User: A tryptophan on a strand stands out in this site on CutA, a divalent-cation tolerance protein from Candidatus Marinimicrobia. The binder is an antibody Fv.

Target: MTEYVVLIISASSESESEEIISTLLNKRLIACANLSPKTTSSYWWKGSIEKADEFIITAKTRLSLVGKITEEVKIIHSYEVPEIIALPVLDGSRDYLDWLNDEITSDE

Starting design: VH: QVQLVQSGGGVVQPGRSLKLSCLASGYTFEDYLMNWVKQRPGRGLEWIGRINPLIDTKHYNQDFKDRFTISRDKSKNTLYLQMNSLRPEDTAVYYCARSYNGSFIDWGQGTLVTVSS VL: DIQMTQSPSTLSASVGDRVTITCKASENHRSVFSWYQQKPGKAPKLLIYGTSKLQTGVPSRFSGSGSGTDFTLTISSLQPDDFATYYCGQSSFDSTTFGQGTKVEVK

The predicted pose of the binder on its target:
Amino acid sequence: MTEYVVLIISASSESESEEIISTLLNKRLIACANLSPKTTSSYWWKGSIEKADEFIITAKTRLSLVGKITEEVKIIHSYEVPEIIALPVLDGSRDYLDWLNDEITSDE
Amino acid sequence: QVQLVQSGGGVVQPGRSLKLSCLASGYTFEDYLMNWVKQRPGRGLEWIGRINPLIDTKHYNQDFKDRFTISRDKSKNTLYLQMNSLRPEDTAVYYCARSYNGSFIDWGQGTLVTVSS
Amino acid sequence: DIQMTQSPSTLSASVGDRVTITCKASENHRSVFSWYQQKPGKAPKLLIYGTSKLQTGVPSRFSGSGSGTDFTLTISSLQPDDFATYYCGQSSFDSTTFGQGTKVEVK
Repeated sequence: MTEYVVLIISASSESESEEIISTLLNKRLIACANLSPKTTSSYWWKGSIEKADEFIITAKTRLSLVGKITEEVKIIHSYEVPEIIALPVLDGSRDYLDWLNDEITSDE
Repeated sequence: QVQLVQSGGGVVQPGRSLKLSCLASGYTFEDYLMNWVKQRPGRGLEWIGRINPLIDTKHYNQDFKDRFTISRDKSKNTLYLQMNSLRPEDTAVYYCARSYNGSFIDWGQGTLVTVSS
Repeated sequence: DIQMTQSPSTLSASVGDRVTITCKASENHRSVFSWYQQKPGKAPKLLIYGTSKLQTGVPSRFSGSGSGTDFTLTISSLQPDDFATYYCGQSSFDSTTFGQGTKVEVK
């Protein structure tokens, strides 16, 4: 069972991404986040293929917090169906994983 | 139960200021985005702005940005709308509203502001 | 900013009628679309969120749909409690826009 995850969260703008990141950091729900440059996404929406500019948030946290993070993001997110997915961290440097654990809330 | 109880309205002269309040209960105040909405008599709904009470970020309809300021006091679970340099066209009912994913799920009862000489 | 054009402005109907109200958005890029009901002297009430999902406590005679930038609220069989003004609303990250409203009144 993995203890840590990387969260992938899509957002419509740099400002939305920064508000999501700031909310999650201020609640100690993530240890860090990387924000991608602007990307172009293609996707099915309401019966047609659409394109839009997006930003991708990559955040690191504990698996046990994903449920709470998902709810926090859904509250503020502007998408009708927000993308939030978790990828398992299989391994990492001991010092980094210790730092990650120390910076996030011990639990709910 | 979620409740948004509004206060602070009244009759004021043009050019004056007024501060509206919205007291929230029944949920964790700082966890949800909060909004102000204007409705002139016999007219439709007009969004004024939104605040994230946790991190104090704000977004405004450009029509109001120069004269209206949204704020909050987390310790009192209260949302505020500061309205400056009031004009007769600001005569309206003002609603506070809690939003979830962009939908306004809870509304206050509304506060009447009348701007007249 | 997204602009919302709602039609009709006023709709006369009888109990039992099928009522359809439309909104056209100037654009739609996964923004959240909602419908609200307002009775005189009362605050608005959320009916439909996410284009088609009923808010808790809303009767199943209400339904919502959308295709592209065109959105529809349908009341399958109008009831006396449904005479009210209806607003569409669309939210992006930094703004929210409402339609100008549709008053549904007794024929």

How should I read the site?

Reply: That tryptophan is W45, and the site spans strands, helices and loops. Binder residues carry VH or VL, and unprefixed residues are the target's. Numbering is sequential along each chain. Every structure and binding outcome here is computed, not measured.

User: The first candidate combines VH N101G and VL R30W. The asparagine hydrogen-bonds to the backbone of I75, H77 and Y79. The arginine packs against Y43, W45 and Y79 and forms a salt bridge with E54. Does this outperform the starting design?

Reply: No, it is predicted to underperform badly. No reliable pose emerges, so the new contacts are unknown. Both substitutions remove polar side chains from well-connected positions, and either could be responsible.

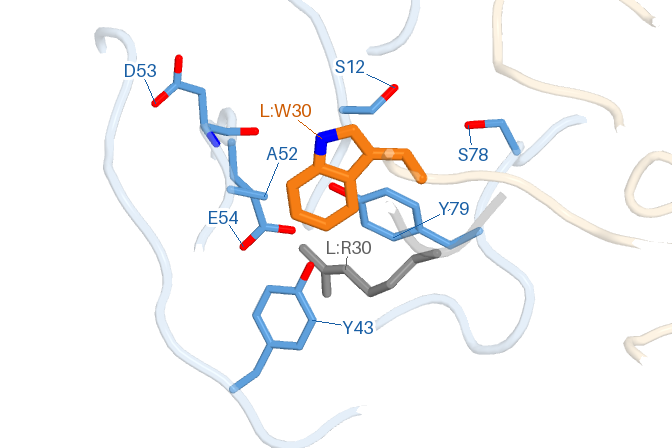
VL R30W laid onto the earlier pose near Y43, E54 and Y79, with the old side chain gray, the new one orange and target residues blue. The close-ups each come from a single predicted structure, whose polar contacts are dashed; the discussion ignores those that don't recur across predictions.

User: VH L54, in CDR-H2, rests against T23 and K27. What's the likely effect of VH L54K?

Reply: Likely a large loss in binding. The lysine still touches K27 but puts positive charge beside it, and VH N52 loses its hydrogen bond to T23. Leucine probably suits this helix by covering it without adding charge.

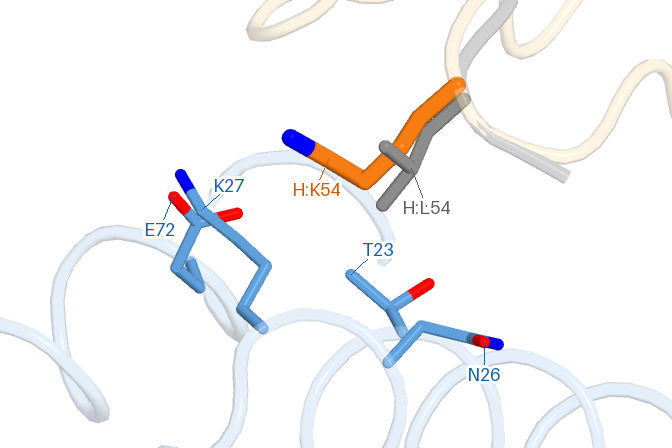
VH L54K with T23, N26 and K27.

User: Next door, VH I55 lies against E19, S22 and N26. Does VH I55S weaken the interaction?

Reply: Yes, the predicted interaction weakens sharply, and the model cannot place the binder with confidence. Serine is presumably too small and polar to cover the helix as isoleucine does.

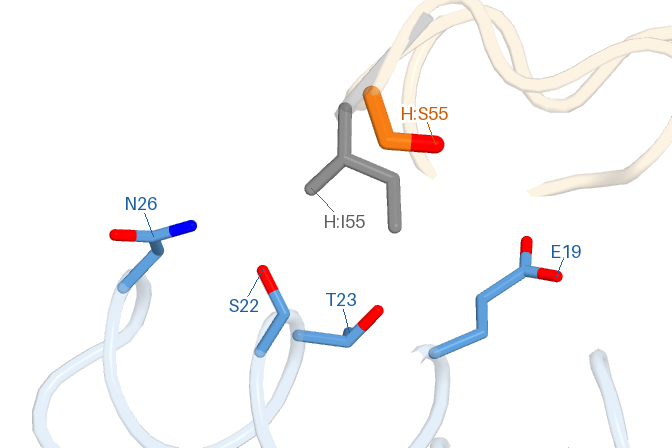
VH I55S with E19, S22, T23 and N26.

User: Take VH L33I with VH L54E. The first leucine, in CDR-H1, touches I76, and the second T23 and K27. If built, would this candidate beat the starting design?

Reply: Probably not; it would fall short. VH I33 touches I75 instead of I76, and VH E54 meets K27 without forming a salt bridge. Opposite charge offers no evident rescue, though either substitution could cause the loss.

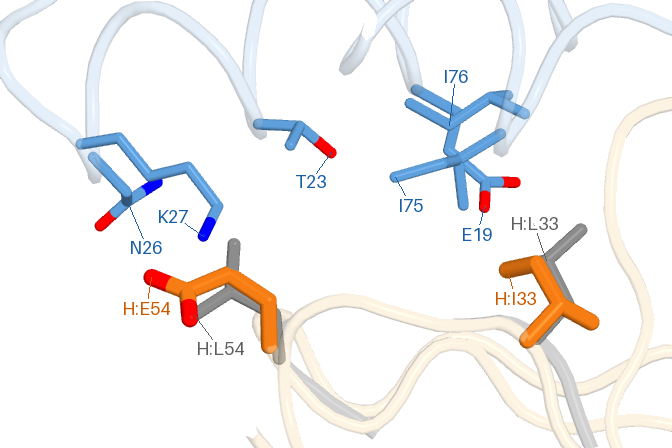
VH L54E and VH L33I with T23, K27, I75 and I76.

User: How's binding affected by VL R30G alone, which removes the CDR-L1 arginine from Y43, W45, Y79 and E54?

Reply: Negatively, and by a lot, in the prediction. Only the backbone hydrogen bond to E80 survives at this position. Arginine seems to do double duty, lying along the aromatic rings while its charged tip reaches E54.

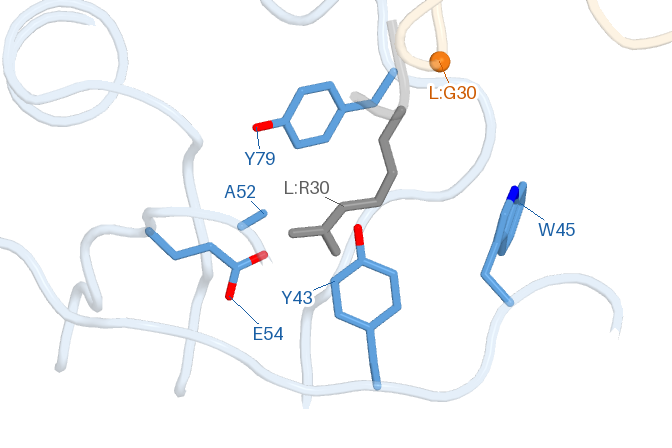
VL R30G with Y43, W45, E54 and Y79.

User: VL G50, in CDR-L2, only grazes E80. What's the expected effect of VL G50D on binding?

Reply: Negative. The aspartate hardly reaches E80 either, while VH N101 loses its bonds to H77 and Y79 and shifts its backbone pairing from I75 to K74. A side chain here may disturb the fit, with no clear local cause.

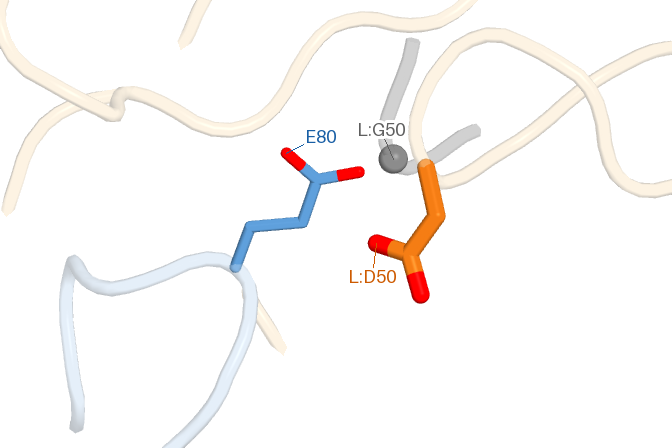
VL G50D with E80.

User: VH Y100, in CDR-H3, hydrogen-bonds to E71 and packs against it and I75. Does VH Y100S outperform the starting design?

Reply: Yes, it is predicted to, and it becomes the working design. Serine only brushes I75, while VL V32 now packs against E80. The contacts don't readily explain the gain, though shedding the ring may let the binder settle better.

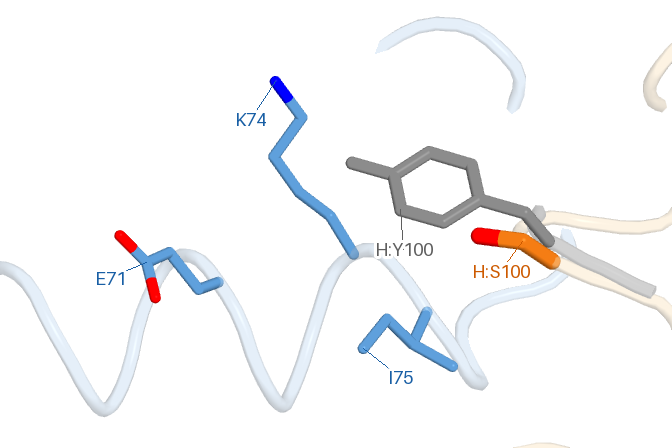
VH Y100S with E71, K74 and I75.

User: What's the likely effect of VH L33D with VL G50V? The leucine touches I76, and the glycine skims E80.

Reply: Likely a large loss. Valine packs against E80, but the aspartate gives up I76 and sits near the like charge of E19. Repulsion is a plausible cause, although the valine may contribute.

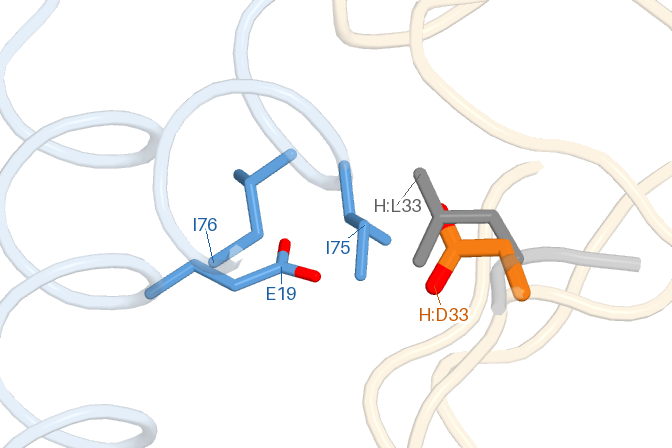
VH L33D with E19, I75 and I76.

User: Now VL R30N with VL G50Y, replacing the arginine at the aromatic cluster and E54, and the glycine near E80. Does that weaken the interaction?

Reply: Yes, the modelled interaction weakens. The tyrosine leans on E80, and the asparagine touches S12 and Y79 but misses Y43, W45 and E54. That fits a need for arginine's reach and charge, without isolating it.

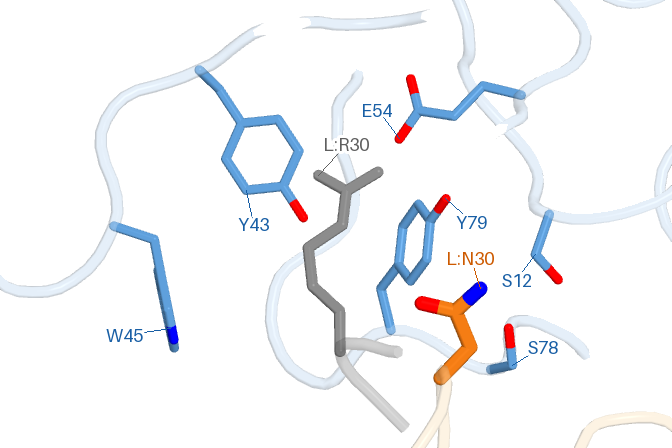
VL R30N with S12, Y43, W45, E54 and Y79.

User: VL V32, in CDR-L1, packs against E80. Would a VL V32T candidate beat the working design?

Reply: Most likely, yes, and it is carried forward. Threonine hydrogen-bonds to the backbone of S78 through both its side chain and its own backbone, and VH H59 gains a bond to E19. It keeps valine's branched shape while adding a hydroxyl, which probably suits this loop's exposed backbone.

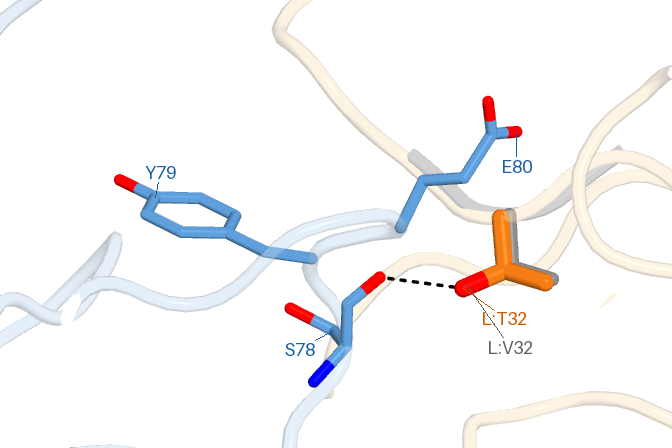
VL V32T with S78, Y79 and E80.

User: VH T57 hydrogen-bonds to E19, and VH G102 is just within reach of H77. How's binding affected by VH T57I with VH G102M?

Reply: Positively, by prediction, so both join the working design. Isoleucine gives up the bond to E19, methionine packs against S78, and VH N101 adds a backbone bond to K74. Methionine may fill spare room by the loop, but the credit belongs to the pair.

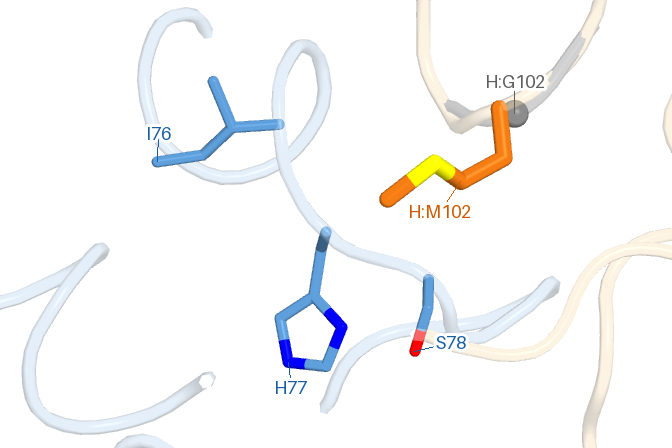
VH G102M with I76, H77 and S78.

User: VH S99 has only a glancing contact with I75. What's the expected effect of VH S99M?

Reply: Negative, strongly so. The new methionine is no better engaged. VH M102 picks up I76 and H77, but VH N101 loses its bonds to H77 and Y79, and VL T32 its backbone pairing with S78. The bulk probably shifts CDR-H3 and upsets that network.

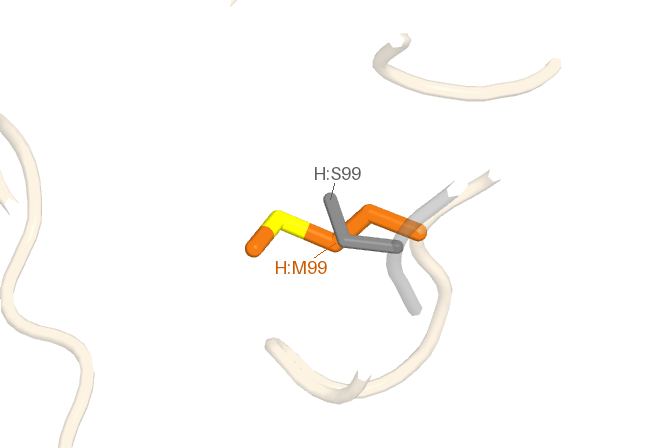
VH S99M, with no target residue close enough to be drawn.

User: VL S31 brushes S78 and E80, and VL S92 brushes S78. Does VL S31H with VL S92L outperform the working design?

Reply: No, they are predicted to perform alike, and neither substitution is kept. Histidine hydrogen-bonds to S78 and packs against it and Y79, while leucine stays peripheral. Backbone bonds from VL F33 to E80 and VL G68 to K46 disappear, perhaps cancelling the gain.

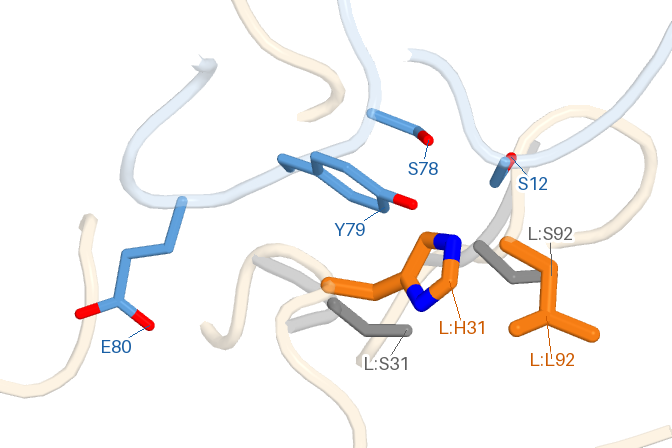
VL S31H and VL S92L with S12, S78, Y79 and E80.

User: VH Y32 rests on I75. What's the likely effect of VH Y32R?

Reply: Likely a loss in binding. Arginine still touches I75, but the bond from VH N101 to K74 goes. A ring is probably a better cover for isoleucine than a flexible, charged chain.

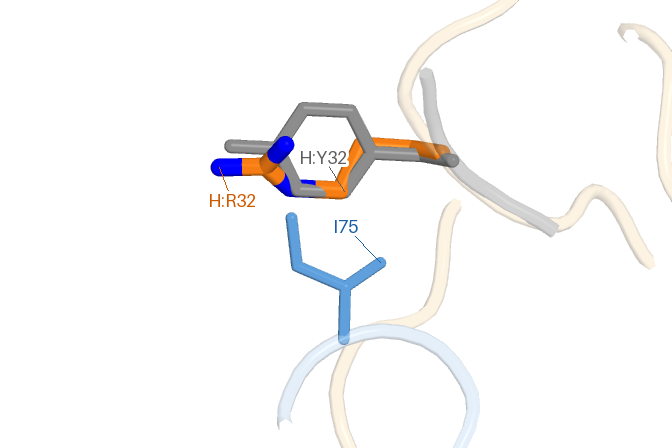
VH Y32R with I75.

User: Consider VH I55H with VL G50K. The isoleucine covers E19, S22 and N26, and the glycine is near E80. Does the interaction weaken?

Reply: Yes, it is expected to. Histidine hydrogen-bonds to E19 and T23 and keeps S22 but leaves N26, while VH H59 loses its bond to E19. Lysine meets E80 without a salt bridge. The new polar contacts apparently don't repay the losses, and either substitution may be to blame.

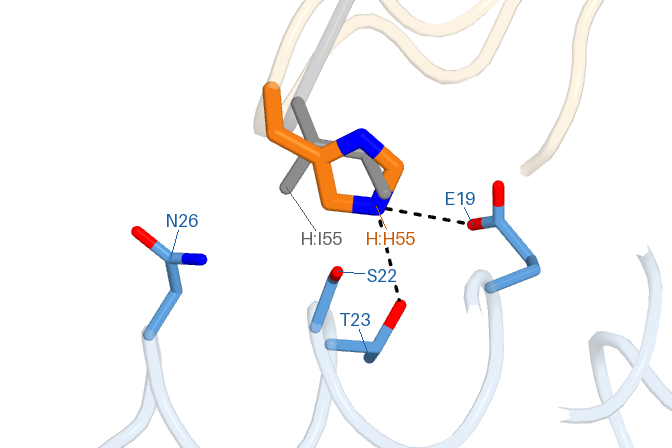
VH I55H with E19, S22, T23 and N26.

User: VL F93, in CDR-L3, lies across S15, E16 and E19. Would VL F93Y beat the working design?

Reply: Probably not; they'd be even, so phenylalanine stays. Tyrosine still packs against S15 and E16 and adds hydrogen bonds to E19 and the S15 backbone. VH H59 loses its bond to E19, so the change may amount to a trade.

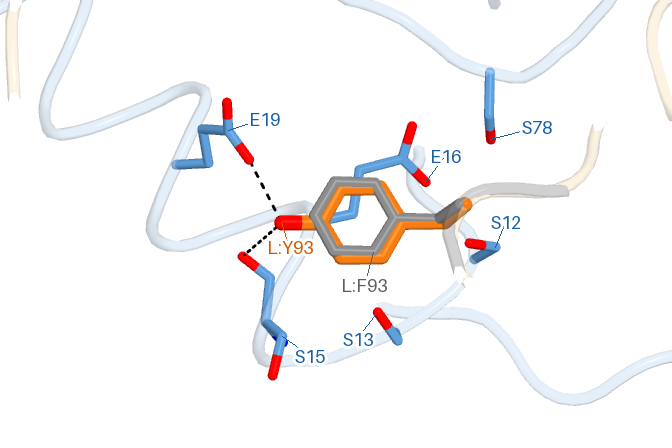
VL F93Y with S15, E16 and E19.

User: VH D31 forms a salt bridge with K27 but sits near E72, and VH Y32 touches I75. How's binding affected by VH D31K with VH Y32F?

Reply: It isn't, really, in the prediction, and the pair is dropped. Lysine finds a salt bridge with E71 and touches I75 but sits near K68, seemingly exchanging one mixed electrostatic setting for another. Phenylalanine keeps the ring on I75.

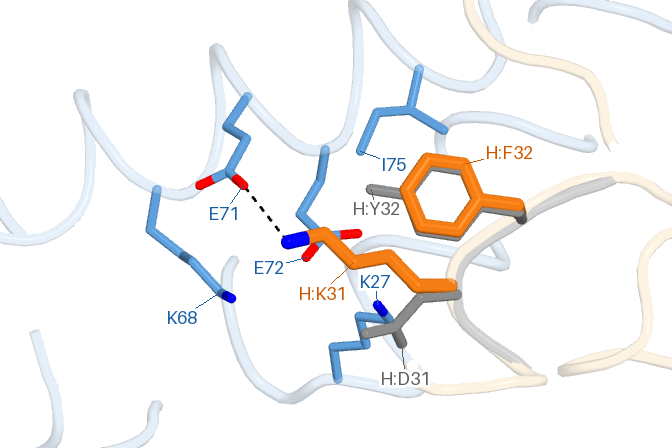
VH D31K and VH Y32F with K27, K68, E71, E72 and I75.

User: Which design comes out best overall?

Reply: The one carrying VH T57I, VH Y100S, VH G102M and VL V32T. It is predicted to bind far better than the starting design, with a confidently modelled interface.

Final design: VH: QVQLVQSGGGVVQPGRSLKLSCLASGYTFEDYLMNWVKQRPGRGLEWIGRINPLIDIKHYNQDFKDRFTISRDKSKNTLYLQMNSLRPEDTAVYYCARSSNMSFIDWGQGTLVTVSS VL: DIQMTQSPSTLSASVGDRVTITCKASENHRSTFSWYQQKPGKAPKLLIYGTSKLQTGVPSRFSGSGSGTDFTLTISSLQPDDFATYYCGQSSFDSTTFGQGTKVEVK

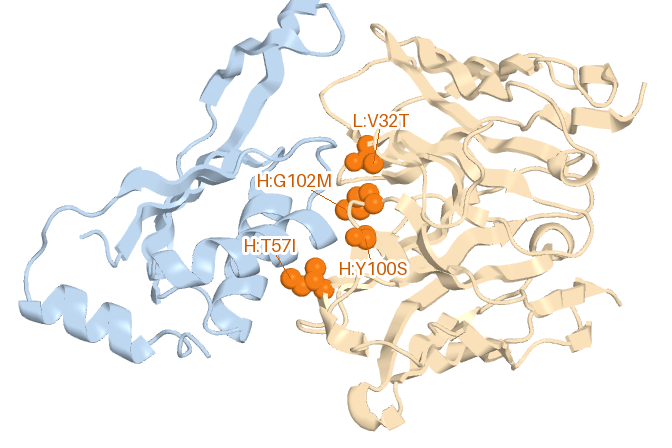
The whole final complex, with the target pale blue, the binder pale orange and side chains that differ from the start as orange spheres.

User: What does this target want from a binder?

Reply: The predictions favor arginine at VL 30, spanning Y43, W45 and Y79 and pairing with E54. They also favor hydrogen bonds to the backbone from K74 to E80, supplied by asparagine at VH 101, threonine at VL 32 and the CDR-L1 backbone. VL T51 adds bonds to K46 and E80.

On the helices, they favor nonpolar cover: leucine at VH 54 and isoleucine at VH 55 over the stretch from E19 to K27, leucine at VH 33 against I76, and aromatic rings at VH 32 and VL 93. Serine suits VH 99 and VH 100, while isoleucine at VH 57 and methionine at VH 102 are supported only as a pair.

They argue against charge at VH 54, shrinking VH 55 or VL 30, arginine at VH 32 and bulk at VH 99. Glycine is the safest choice at VL 50, where every candidate with a side chain falls behind, though only aspartate is tested alone. Above all, they discourage adding a contact at the cost of the hydrogen bonds to the loop from H77 to E80.